# Reshaping a minibinder against a bacterial HAD family hydrolase

The starting design was a 63-residue minibinder that rested its first and third helices against a bacterial HAD family hydrolase. Every structure and outcome here came from a prediction, and no binding was measured.

Target sequence: MTEATRSLNVYFDVDHTLVYTTKDMSSLRPGAHEAMERIKGAGHSIYVWSAGGQLYSERTVERHGLSEWVDGCFDKHPRVDPTPDVIIDDDWYLVEKYGGYCVSQYKEVDESDRELLEIVEKLAERGDL

Starting binder: MSEEEKEDNRILRQFLQYIEENGIADSAEVIAFAREYFGDNPRLLRRFLKIWRFILLELEEQQ

Here is the predicted structure of the unmutated complex.
Amino acid sequence: MTEATRSLNVYFDVDHTLVYTTKDMSSLRPGAHEAMERIKGAGHSIYVWSAGGQLYSERTVERHGLSEWVDGCFDKHPRVDPTPDVIIDDDWYLVEKYGGYCVSQYKEVDESDRELLEIVEKLAERGDL
Amino acid sequence: MSEEEKEDNRILRQFLQYIEENGIADSAEVIAFAREYFGDNPRLLRRFLKIWRFILLELEEQQ
């Protein structure tokens, strides 16, 4: 690490990472607001992307009140800019490619889930919060 | 991560590795093979197809 300020580009996937969605419901994973607030407060940039496309990513961010922390929304594509520094995703493939944290799939409403807050703890342990 | 999810990830990794090691002649053939292989498990099929989509985009970037 250099002595310069570190600003990381942190990417969150939508489905099964931030939200559980059915045709009638979208439920935000516990701790998402706090996690994003703390990551953003540390000077990092936050992006949200989805194989469902840029509009879906934007609508999810807006629906769940995340807009104040999210710096951009994208289709999930290898040419995204900025390049991810940390991927938070239930998909091991992307986490292995870019680095980051592979979370369990959020596939039902579970108010006891703490996986997003555990990521904040891990970032703090490595000196990034 | 549950034991079921760990097993799912192992199966997906194995299948993807097999496809890559044996050459990917055509995306439609990979998708058809995946539908047969995961036919009674649509959750795993959907997860594979998401990974495969990203791989196809990566391959297009290399042209």

Helix 1 laid N9, R13 and L16 against target W92, while the binder's N-terminal end met the loop holding target S104 and Q105. Helix 3 set I51 and I55 against target Y93 and tucked F54 into a pocket lined by target W49, K76, H77, P78, L94 and K97.

## The N-terminal end and the pocket under helix 3

The first step, E5→D in helix 1, was predicted to boost binding greatly. The shorter acid kept its hydrogen bond to the backbone of target Q105 but stopped packing against that residue. Binder M1 settled onto target C102 and V103, and binder S2 took over its backbone hydrogen bond to target S104. Shortening the side chain may have let the terminus seat better. This design became the current lead.

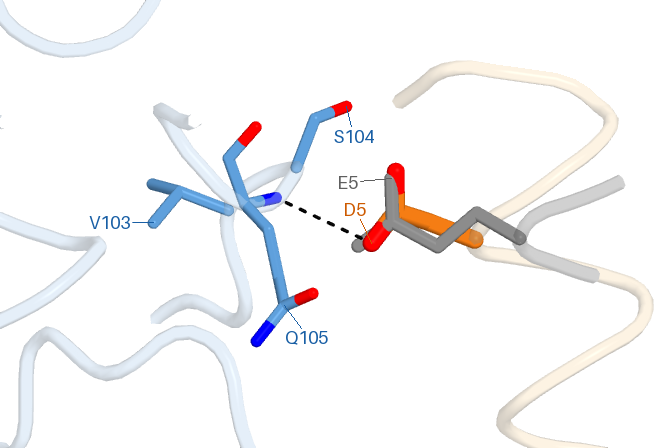
E5→D beside target V103, S104 and Q105, with the old side chain gray, the new one orange and target residues blue. These views use one predicted model apiece and draw its polar contacts as dashes; some don't hold up in repeat predictions, and the text doesn't count them.

The next step combined S2→G, R47→E, I51→Y and F54→V, for a large predicted loss. The binder could no longer be placed reliably. Binder R47 had formed salt bridges with target D90 and D91, so an acid there might be repelled, and the size changes at 51 and 54 could have spoiled the packing. No single substitution could be blamed.

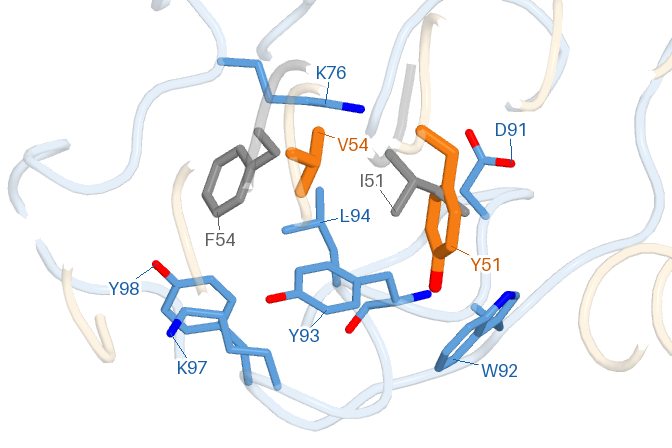
F54→V and I51→Y, overlaid on the earlier pose, with target K76, D91, W92, Y93, L94, K97 and Y98.

On its own, F54→I was predicted to diminish binding. Isoleucine touched target K76, Y93 and L94 but lost W49, H77, P78, K97 and Y98. The branched side chain probably could not span the pocket as the flat ring had.

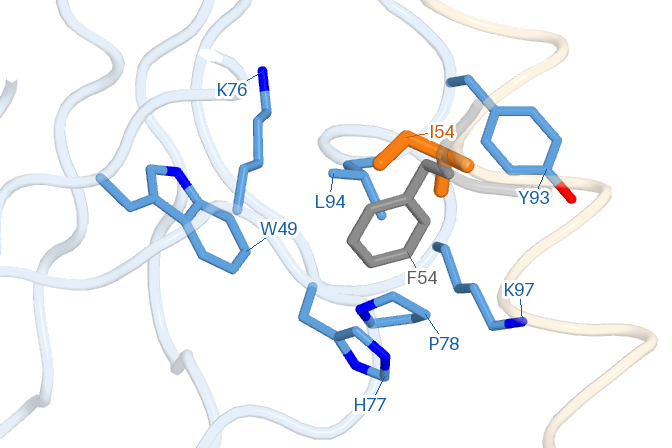
F54→I among target W49, K76, H77, P78, Y93, L94 and K97.

## The ends and edges of the interface

Together, S2→R, F33→L, R47→K and K50→R were predicted to be advantageous. Binder R2 kept the backbone hydrogen bond to target S104, packed against it, and added salt bridges to target D110 and D113. In helix 3, K47 lost its predecessor's salt bridges and R50 kept only the one to target D90, while position 33 in helix 2 made no lasting contact either way. The new charge pairs could explain the gain, although R2 was never tested alone. All four substitutions entered the current lead.

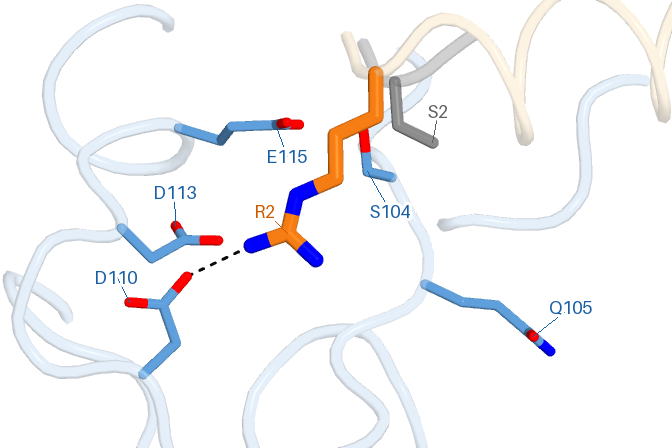
S2→R near target S104, Q105, D110, D113 and E115.

Near the end of helix 3, E61→L was predicted to be tolerated, with little net change. Leucine gave up the salt bridge to target R79 but still packed against target H77 and R79 and added P78, perhaps an even trade. The current lead kept E61.

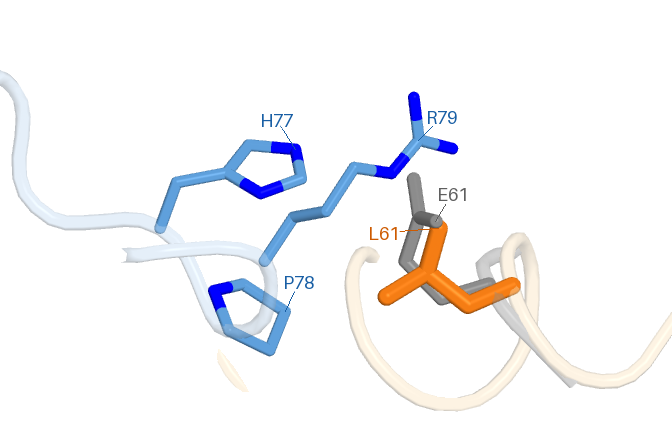
E61→L beside target H77, P78 and R79.

For M1→S, the predicted effect was strongly negative. Methionine had covered target C102, V103 and S104, whereas serine only grazed S104. Binder R2 also let go of that residue and paired with target E115 and E118. The long nonpolar side chain seemed to anchor the whole terminus.

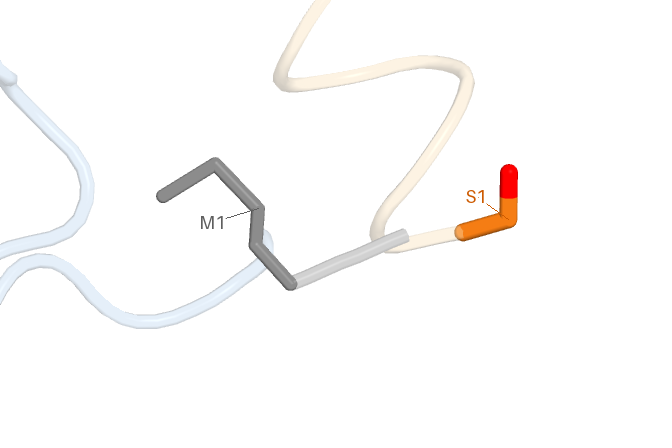
M1→S with the old binder overlaid on the new pose and no target residue near enough to draw.

The helix 3 substitution R43→Q left predicted binding about level. It removed a positive charge near target K107 and added a hydrogen bond to target Q105. Both looked helpful, so the contacts did not explain the flat result, and R43 stayed.

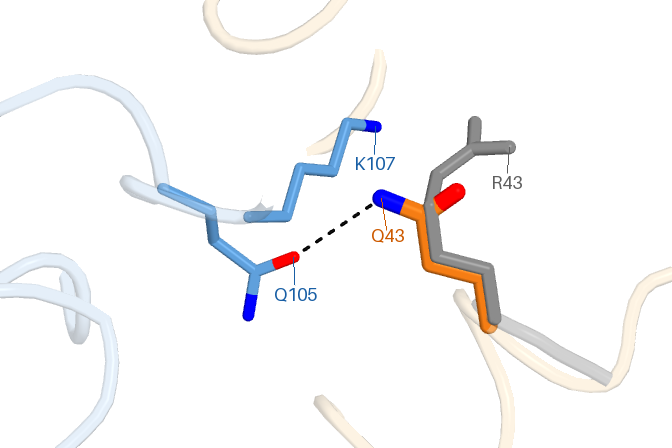
R43→Q with target Q105 and K107.

## The faces of helices 1 and 3

Combining D5→H, R13→E, R50→L and I55→M was predicted to be severely damaging. No dependable pose emerged. Binder R13 and R50 had paired with target E96 and D90, respectively, and losing those positive charges may have hurt. Disturbing binder D5 beside target S104, or binder I55 on target Y93, could also have contributed.

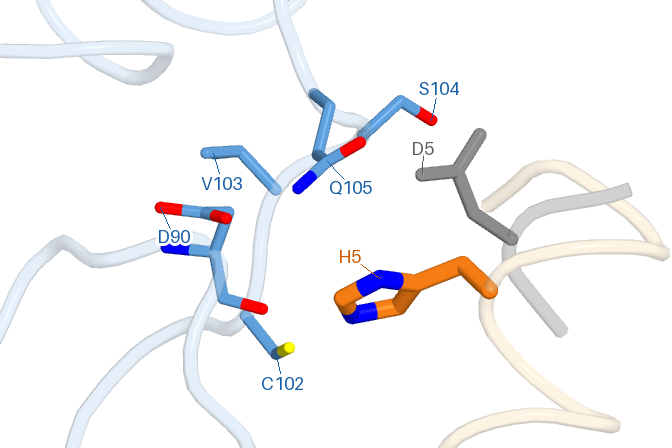
D5→H with target D90, C102, V103, S104 and Q105.

Back in the pocket, F54→L brought a large predicted loss. Like isoleucine, leucine reached only target K76, Y93 and L94, and binder R53 also slipped off target A51. Both aliphatic replacements tested alone had fared poorly, suggesting that the pocket needed the ring's size and shape as well as its hydrophobicity.

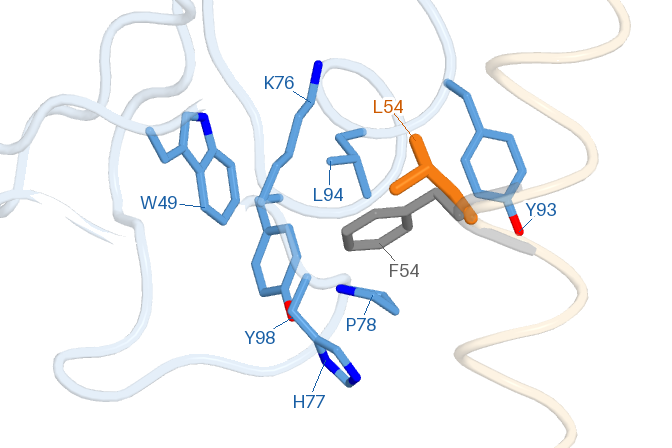
F54→L among target W49, K76, H77, P78, Y93, L94 and Y98.

In helix 1, N9→Y was predicted to diminish binding sharply. Tyrosine stayed on target W92, reached target C102 and hydrogen-bonded to the backbone of target D90, but binder L12 lost its contact with the tryptophan. Despite its added contacts, the bulky ring may have crowded the helix out of position.

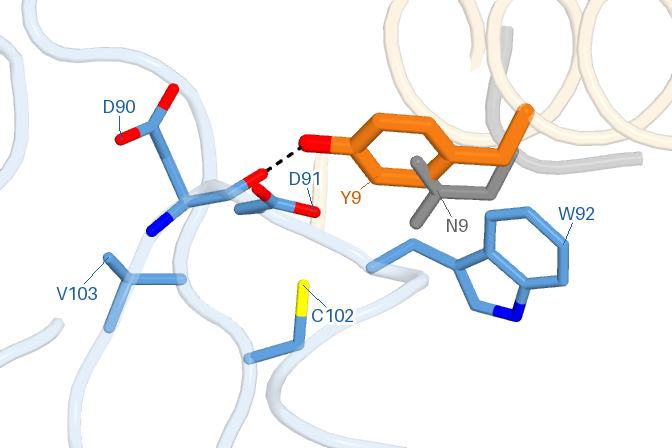
N9→Y beside target D90, D91, W92, C102 and V103.

The predicted effect of R53→N in helix 3 was roughly neutral. Arginine had touched target A51, paired with target D75 and hydrogen-bonded to the backbone of target K76. Asparagine held none of these, and binder F54 lost target W49. Those contacts apparently added little overall, though the current lead retained R53.

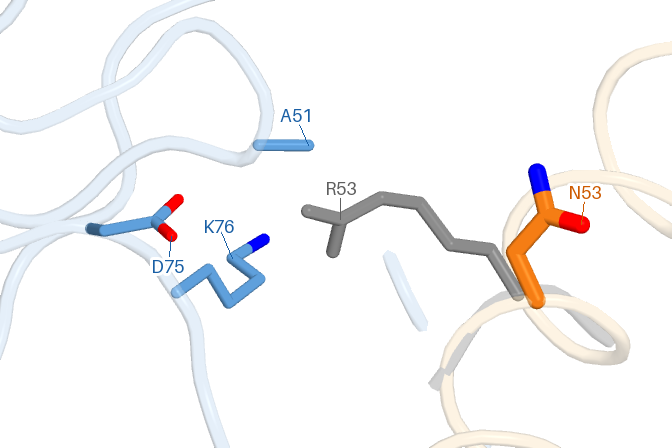
R53→N with target A51, D75 and K76.

## Around target W92, Y93 and Q105

Midway along helix 3, I51→F was predicted to be damaging. Phenylalanine kept the contacts with target W92 and Y93 and added target D91, while binder L16 reached target Y93. A large nonpolar ring pressed against an aspartate may have been a poor fit.

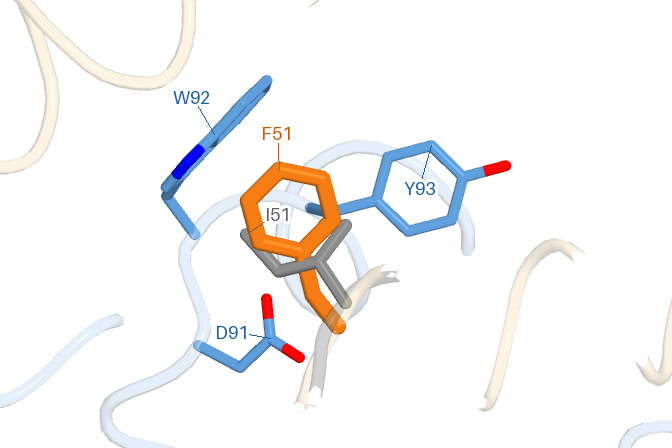
I51→F against target D91, W92 and Y93.

At the same position, I51→V was predicted to be tolerated. Valine lost target W92 but held target Y93, which binder L16 again reached. The site seemed to accept a smaller side chain more readily than a larger one. With no clear gain, I51 remained.

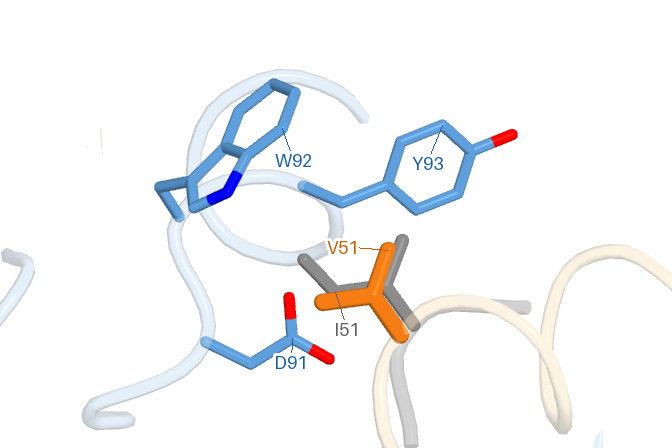
I51→V against target D91, W92 and Y93.

R43→V made little predicted difference and was not carried forward. Valine only brushed target Q105. Since neither uncharged replacement helped, the repulsion between binder R43 and target K107 was probably minor.

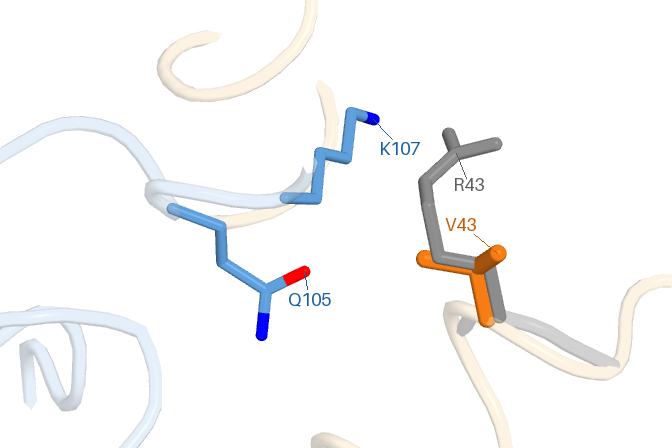
R43→V with target Q105 and K107.

With L12→Q in helix 1, predicted binding was essentially unchanged. Glutamine packed against target W92 as leucine had. Elsewhere, binder R43 and K47 gained polar contacts while K47 and F54 lost some packing, changes that may have cancelled out. The current lead stood.

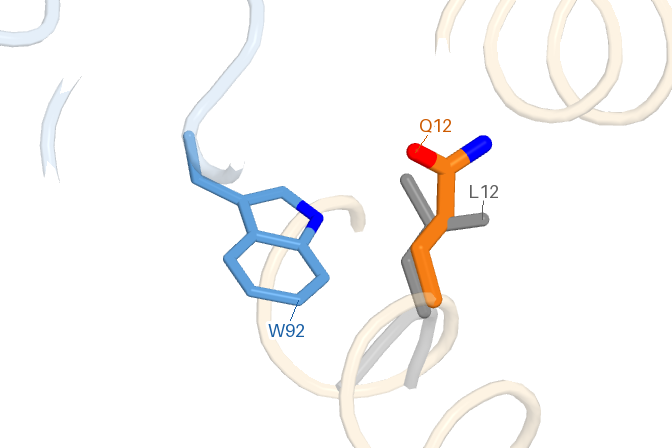
L12→Q beside target W92.

The next step, L12→T, yielded a predicted gain. Threonine replaced leucine's packing with a hydrogen bond to target W92, and binder L16 reached target Y93. Binder K47 moved from target Q105 to the backbone of target D90, while binder R50 lost its salt bridge there. The short hydroxyl side chain may have suited the tryptophan in a way the longer glutamine did not. T12 joined the current lead.

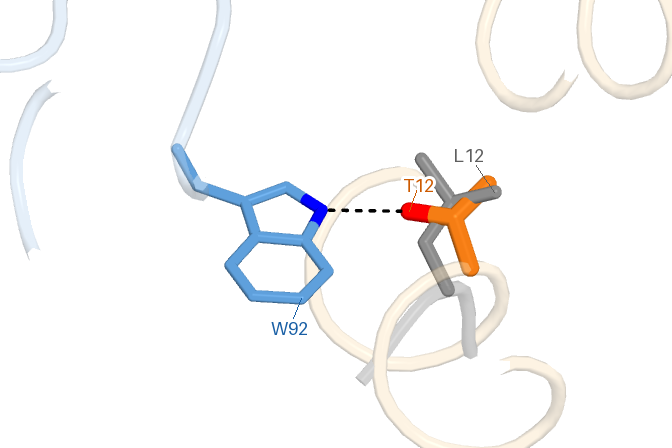
L12→T beside target W92.

For D5→Q, R13→A, R50→L and E61→Q together, the predicted effect was strongly negative. Binder Q5 added hydrogen bonds to the target backbone, but M1 lost its packing against target V103 and S104, and the backbone bond to S104 shifted from binder R2 to M1. Salt bridges to target E96 and R79 also vanished, while position 50 made only glancing contact before and after. An unseated terminus was one plausible cause among several.

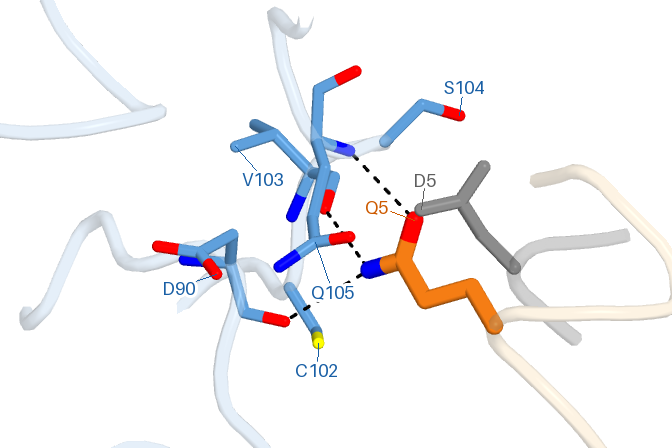
D5→Q with target D90, C102, V103, S104 and Q105.

## The whole interface

The best design carried S2→R, E5→D, L12→T, F33→L, R47→K and K50→R. It showed a large predicted gain over the start, with a confidently modelled interface.

Final binder: MREEDKEDNRITRQFLQYIEENGIADSAEVIALAREYFGDNPRLLRKFLRIWRFILLELEEQQ

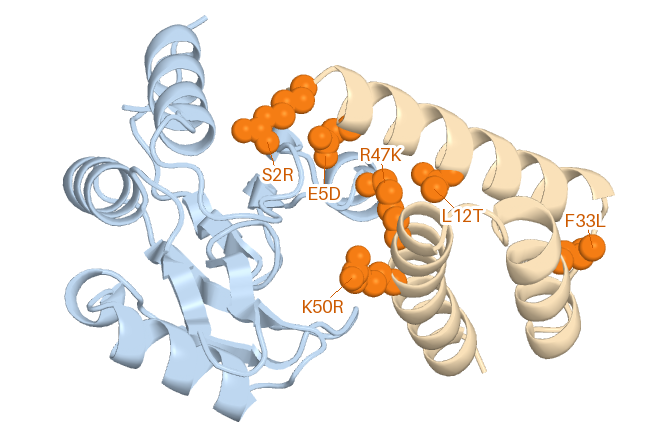
The final complex, with the target pale blue, the binder pale orange and side chains that differ from the start as orange spheres.

The predictions favored a binder that held three patches of this target. Along target C102 to Q105, they preferred a long nonpolar methionine at binder position 1 and a short aspartate at 5. Arginine at 2 may have helped, though its salt bridges were absent from the final model. Around target W92 and Y93, they favored a compact residue at 9, a hydrogen-bonding threonine at 12 and a modest branched side chain at 51. In the pocket between target K76 and L94, they favored phenylalanine at 54.

Binder positions 43, 53 and 61 accepted the single substitutions tried. The changes to avoid, by these predictions, were shrinking M1, swapping F54 for an aliphatic residue and placing aromatic rings at 9 or 51. Removing positive charge at 13, 47 or 50 also looked risky, although that was tested only alongside other substitutions.